The target is an ATPase AAA-type core domain-containing protein from the Terrabacteria group.

Target sequence: MTHRFGPNGLYILDEPEAALSLRGVLALIRRMHDLVAQGSQFIVSTHSPVLLGYPGAKIYVLSGDGIVETPYEETDVVELTRSFLDDRERFLHHLLAD

Starting minibinder sequence: SNFLPLAEDLKGKPGVWIIVFSPGLEFEPDESREEIRRNKELLEVAKKKIEDRIKELDDDDPEDRREIKSLKRFLRKVEDILEKLDALQ

This is the structural model for those sequences.
Amino acid sequence: MTHRFGPNGLYILDEPEAALSLRGVLALIRRMHDLVAQGSQFIVSTHSPVLLGYPGAKIYVLSGDGIVETPYEETDVVELTRSFLDDRERFLHHLLAD
Amino acid sequence: SNFLPLAEDLKGKPGVWIIVFSPGLEFEPDESREEIRRNKELLEVAKKKIEDRIKELDDDDPEDRREIKSLKRFLRKVEDILEKLDALQ
């Protein structure tokens, strides 16, 4: 373990939530928090609105307009997830309409 | 315009940097040459960090082999975007 996480460890994670439950993602956030407090850096690719919400994370969205640092609340996945959760029936009505 | 260059942030400061790859990523044909150049610079820093991490790992260790496989998936995403940006020049 220590060899892979060396001093001031660098962790590069590719969509780690794909193999995790929601509780697993929350546990990952806790572990990331502890390791960052000890000096570690994380570079993470994710589409999880929960992992994306790591406090103080710098979010870069890669799109046709280039690479843009984007606030959590303005990311497409968060806007869609919030809209869905705010009124699931209305969201699905519009999604499934002809 | 972007606030801070990604390359400066990736110089090893503690923290979490998150990259969101848009599904069906397509670059606009009229994107400015300066933005293309800047985007390539940022991705090349990420590519370098991934490549360097792979070099630190031992192919003969089963846990390291699993991490290398994951890193190669991430690297391929970055390389695919770099190729698309090259095609715009």

All structures and outcomes described here are computed predictions, and none has been measured experimentally.

What N2->H and R53->M together produce is weaker predicted binding than that of the starting design, which serves as the reference. Binder N2 only grazes target V68, while R53, in the binder's second helix, hydrogen-bonds to the backbone of target R4. Methionine's side chain cannot donate that bond, but the variant has no reliable modelled pose, and neither substitution can be singled out.

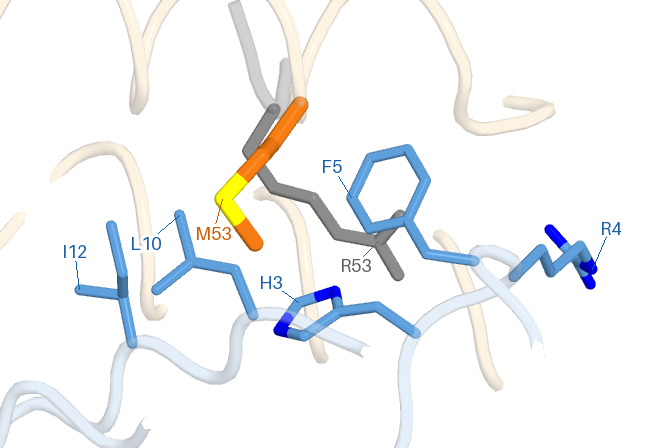
Binder R53->M near target R4, F5 and L10, with the old side chain gray, the new one orange and target residues blue. Only one of the repeated predictions is pictured each time, with dashes for its possible hydrogen bonds; some don't hold up in repeat predictions, and the text doesn't count them.

Against the target, F21->I makes for a worse predicted binder. F21, on the binder's strand, rests against target S45 and L62 and forms a backbone hydrogen bond to target H47. The new contacts are uncertain, but the smaller, branched isoleucine may cover this surface less well than a flat ring.

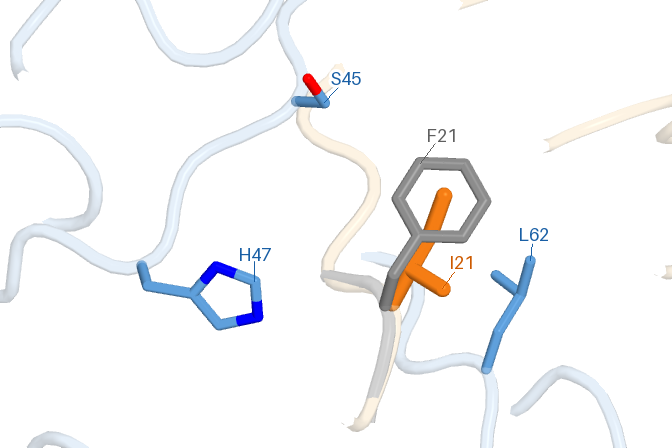
Binder F21->I beside target S45, H47 and L62.

Applied together, L6->G and P14->G are predicted to be highly detrimental to binding. Both positions lie in binder loops, L6 against target Y60 and P14 against target G39. Glycine removes packing surface and frees the backbone, either of which might explain why no dependable pose emerges.

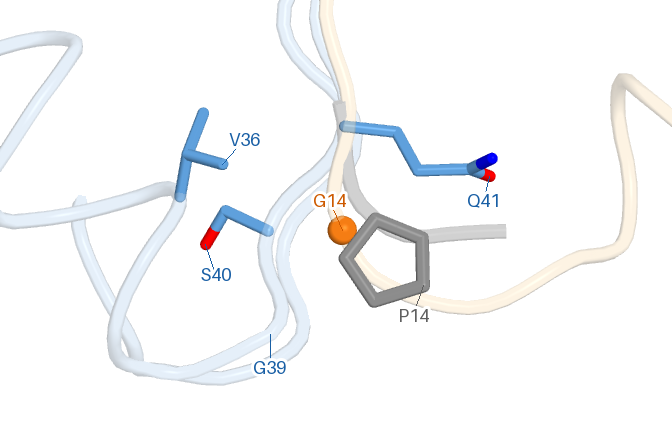
Binder P14->G near target V36, G39, S40 and Q41.

The predicted affinity of the N39->G and F74->L variant decreases sharply. Binder N39 touches target I67 and hydrogen-bonds to its backbone, while F74, in the third helix, spans target I12, L13, D14, I43, V44 and S45. Both side chains shrink, so lost contact is a plausible cause, although the resulting complex is unresolved.

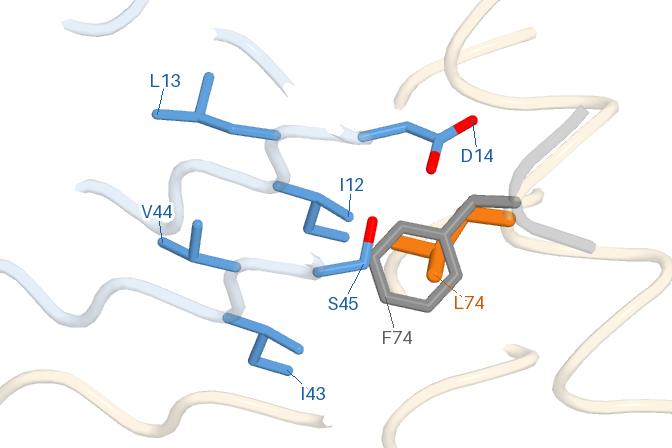
Binder F74->L among target I12 to D14 and I43 to S45.

What K13->G produces is weaker computed binding. This binder loop residue makes a backbone hydrogen bond to target Q41, which glycine could in principle retain. The contacts therefore do not explain the result, and with no trustworthy new pose, added loop flexibility is only a possibility.

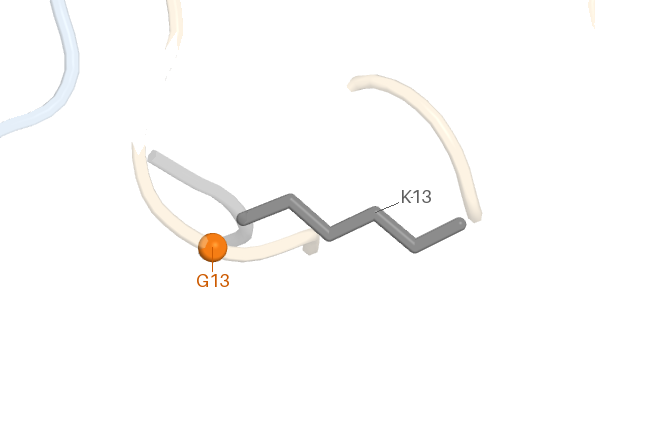
Binder K13->G, with no target residue near enough to be drawn.

V16->E with D64->E makes for a far worse binder in the prediction. V16, on the binder's strand, nestles among target M32, F42, Y54 and A57, and binder D64 forms a salt bridge with target R4. Burying a charge among largely nonpolar neighbours seems costlier than lengthening an acidic side chain, but the substitutions are not separated and their geometry is uncertain.

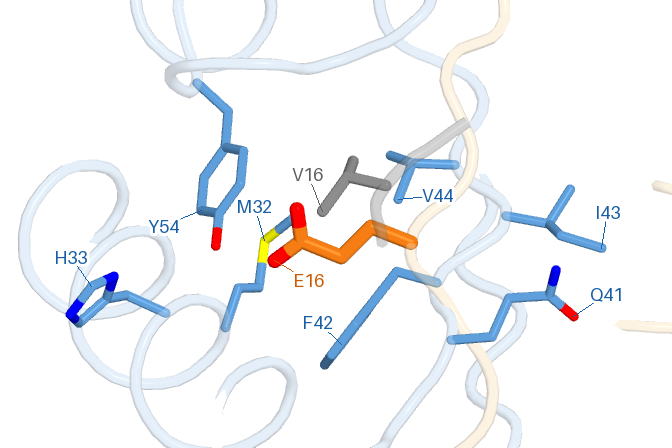
Binder V16->E, laid onto the earlier design's pose, near target M32, F42 and Y54.

Applied to this binder, K13->Y and I18->M are predicted to be strongly detrimental. Binder K13 bonds to target Q41 through the backbone, while I18, on the strand, fits against target L52, A57 and I59. Flexible methionine may support the strand less well than branched isoleucine, or tyrosine may disturb the loop. No clear pose is available to decide.

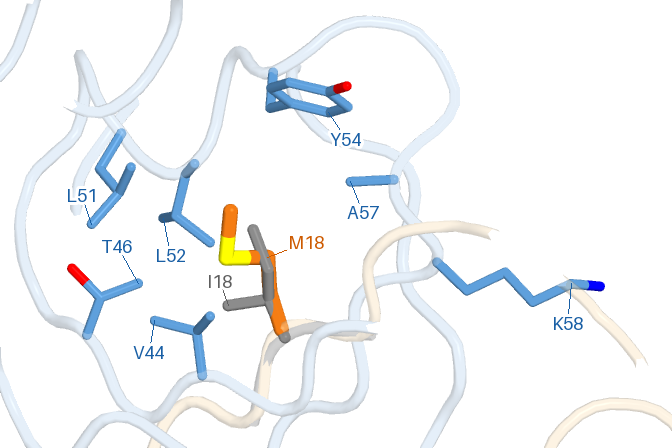
Binder I18->M near target L51, L52, Y54 and A57.

The modelled affinity of the V16->I and L42->Y variant falls steeply. Binder V16 occupies the pocket around target M32 and F42, and L42, in the second helix, leans on target I67. Both replacements are larger, so crowding at either site is plausible, though the variant cannot be placed with confidence.

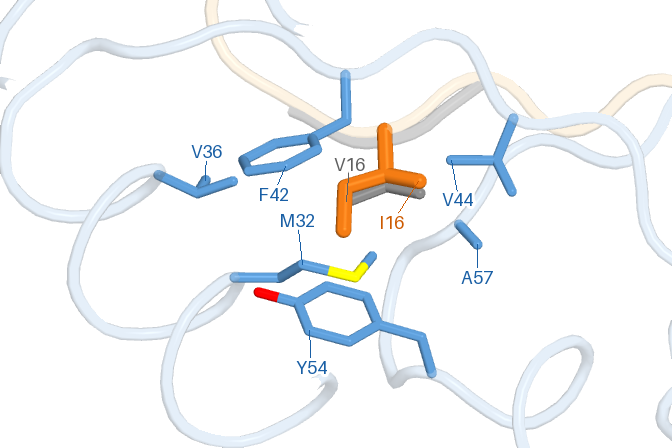
Binder V16->I among target M32, F42, Y54 and A57.

What F3->K and I19->F produce is much tighter predicted binding, and this variant becomes the reference. Binder I19 contributes backbone hydrogen bonds with target V44 and T46; F19 keeps these and adds packing against target I43 and L62. Binder K3 has no steady contact where F3 met target E69, and the salt bridges from binder D61 and E63 to target R4 disappear. The ring's reach across a nonpolar surface is the likelier source of the gain, but it is not tested alone.

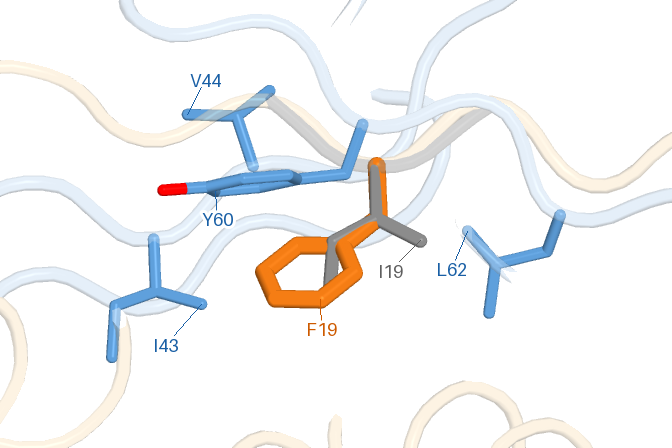
Binder I19->F beside target I43, V44, Y60 and L62.

Against the target, E31->L makes for a better predicted binder and is carried forward. In this binder loop, glutamate only brushes target D65 and G66, whereas leucine settles onto G66. Binder E26 and N39 also gain hydrogen bonds to the backbone of target G64 and I67, respectively. Removing a negative charge near an aspartate may let the loops approach more closely.

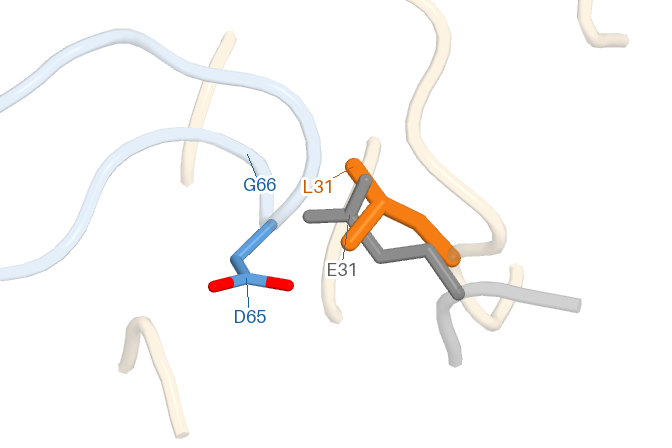
Binder E31->L next to target D65 and G66.

Applied to the new reference, V20->K is predicted to be roughly neutral and is not retained. Lysine preserves the strand's backbone bonds with target Y60 and L62 and its contact with V61, while reaching target V77 and forming a salt bridge with target D76. Neighbouring binder F21 and S22 lose backbone hydrogen bonds, which may offset the gain.

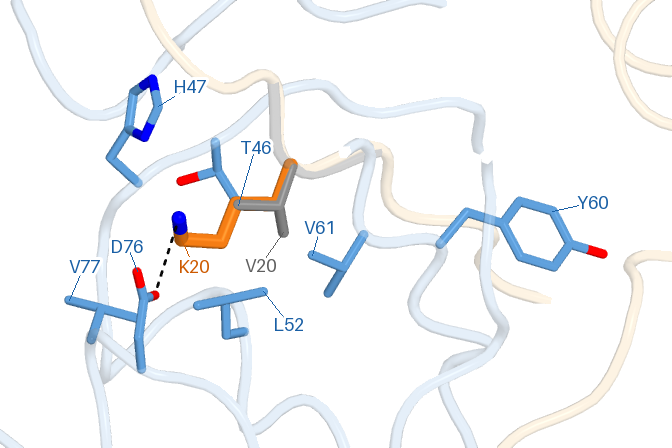
Binder V20->K near target V61, D76 and V77.

With K49->M and F74->S, predicted affinity decreases greatly. In the binder's second helix, M49 keeps contact with target L10 and trades a hydrogen bond to target Q41 for packing against I43. Binder S74 scarcely reaches target I12 and D14, leaving most of the ring's former patch uncovered. Both variants that shrink F74 fare much worse, which suggests that the ring matters, although each carries a second substitution.

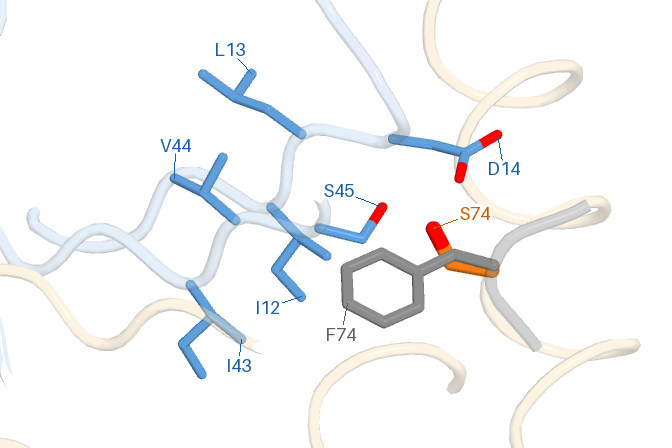
Binder F74->S among target I12 to D14 and I43 to S45.

What E67->Y produces is essentially unaltered predicted binding, so the reference stands. E67, in the binder's third helix, hardly meets target R4, while tyrosine lies against it and hydrogen-bonds to the backbone of target I12. Backbone bonds lost at binder S22 and E26 may cancel any benefit.

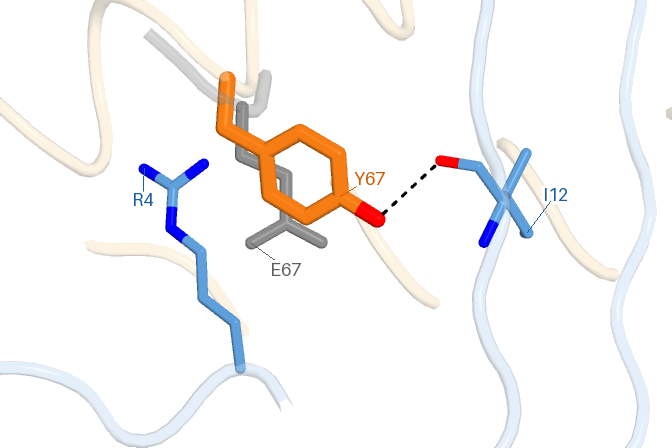
Binder E67->Y beside target R4 and I12.

K77->N makes for a practically unchanged binder in the prediction and is not kept. K77, also in the third helix, forms salt bridges with target D14 and E15, whereas asparagine has no lasting target contact. Such charge pairs may earn little more than it costs to draw them away from water.

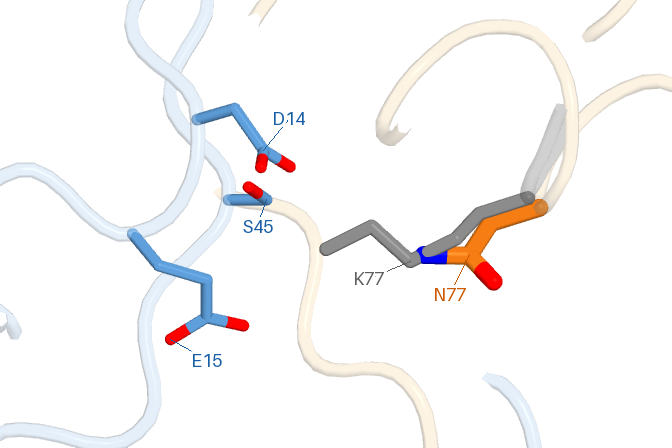
Binder K77->N near target D14, E15 and S45.

Applied one helical turn away, R73->Y is predicted to be about neutral, leaving the reference in place. Binder R73 touches target D14 and pairs with its charge, while tyrosine only skims it. This again suggests that an individual salt bridge to this acidic patch is dispensable.

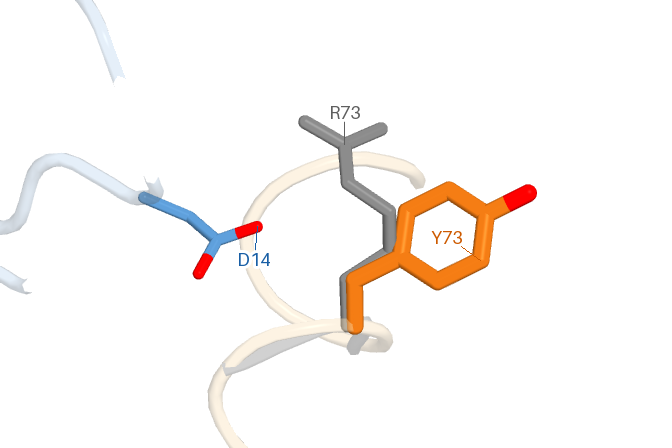
Binder R73->Y next to target D14.

The L71->F variant's computed affinity is approximately maintained, and the substitution is set aside. From the binder's third helix, leucine and phenylalanine both rest on target I12. The ring finds no additional partner, so leucine probably supplies enough nonpolar surface already.

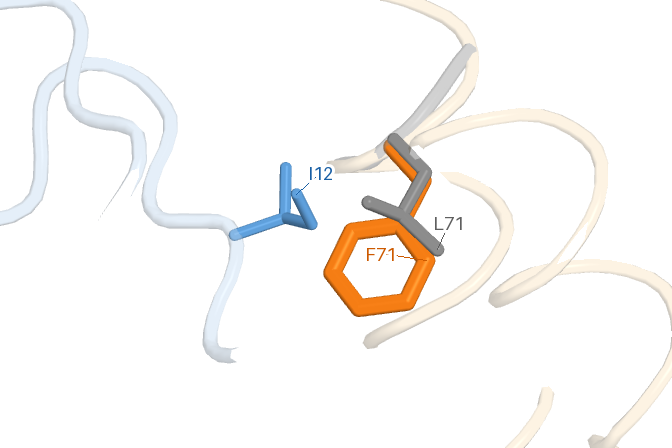
Binder L71->F beside target I12.

What W17->Y produces is tighter predicted binding, making this variant the reference. On the binder's strand, both residues lie against target Q41, K58 and Y60 and share backbone bonds with target F42 and V44. The gains appear elsewhere, as binder N2, K3 and K49 meet target V68, E69 and I43, respectively. A smaller ring may let the surroundings close in, but the local contacts do not explain the improvement.

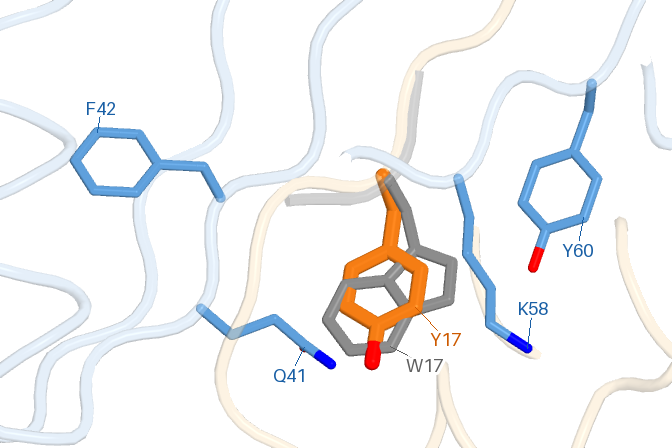
Binder W17->Y among target Q41, F42, K58 and Y60.

Against the target, L10->N makes for a worse predicted binder and is not adopted. L10, in the binder's first helix, contacts target I43 and makes a backbone hydrogen bond to target Q41. Asparagine merely touches Q41, and binder N2 and K3 lose their hold on target V68 and E69. A polar amide is probably a poor partner for the target's isoleucine.

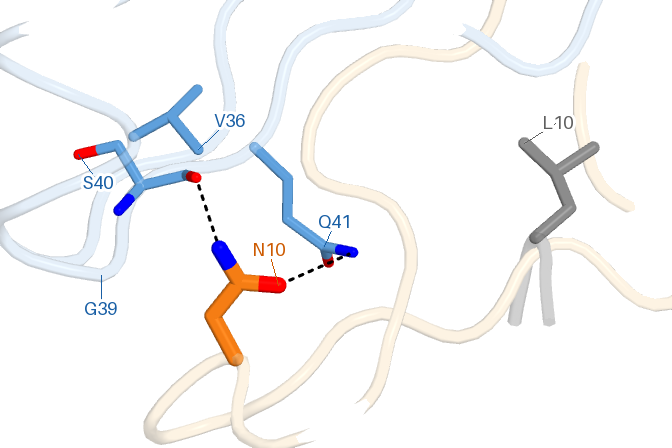
Binder L10->N, with the old binder laid onto the new pose, near target G39, S40 and Q41.

Applied to this binder, Y17->F is predicted to be close to neutral, so tyrosine stays. Phenylalanine keeps the same backbone bonds and the contacts with target Q41, K58 and Y60. Tyrosine's advantage over tryptophan thus seems to come from ring size or shape, with little owed to the hydroxyl.

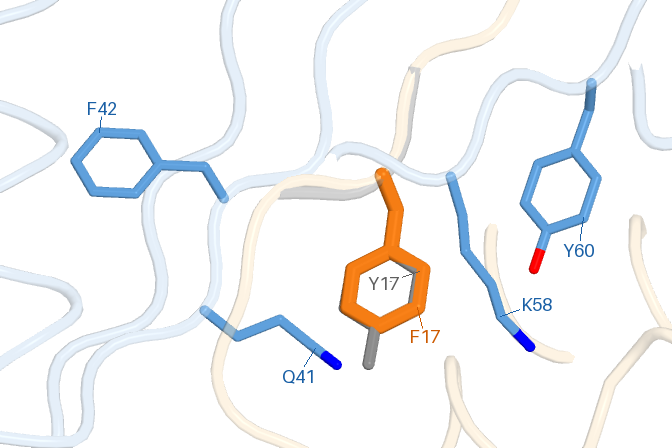
Binder Y17->F among target Q41, F42, K58 and Y60.

The best design of the series carries F3->K, W17->Y, I19->F and E31->L. It has a confidently modelled interface and is predicted to bind far better than the start.

Its sequence is: SNKLPLAEDLKGKPGVYIFVFSPGLEFEPDLSREEIRRNKELLEVAKKKIEDRIKELDDDDPEDRREIKSLKRFLRKVEDILEKLDALQ

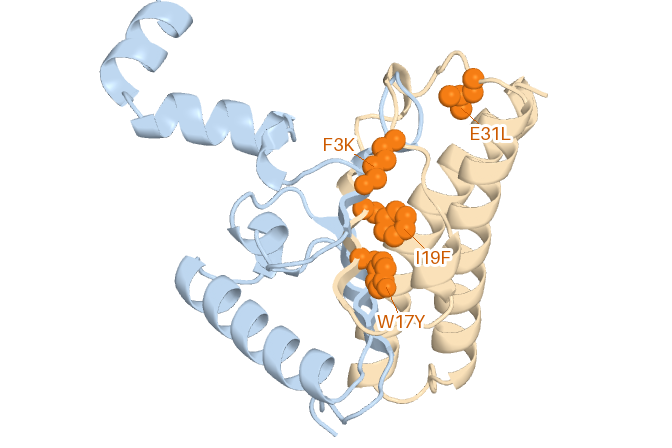
The whole final complex, with the target pale blue, the binder pale orange and side chains that differ from the start as orange spheres.

For this target, the predictions favor a binder strand, residues 15 to 21, that pairs through its backbone with a target strand on each side and carries well-fitted, largely nonpolar side chains. The preferred arrangement has valine at binder position 16, isoleucine at 18, tyrosine or phenylalanine at 17, and phenylalanine at 19 and 21. Around the strand, they favor leucine at binder position 10 against target I43, leucine at 31 against target G66, and phenylalanine at 74 over the patch around target I12 and I43. The evidence for positions 16, 18, 19 and 74 comes only from paired substitutions.

The predictions argue against charge or extra bulk at binder position 16, smaller side chains at 21 or 74, a polar amide at 10, and glycine substitutions in the loops preceding the strand. Adding a salt bridge at binder position 20, or removing those at either 73 or 77, changes little, so close nonpolar fit around the paired strand appears to deserve priority.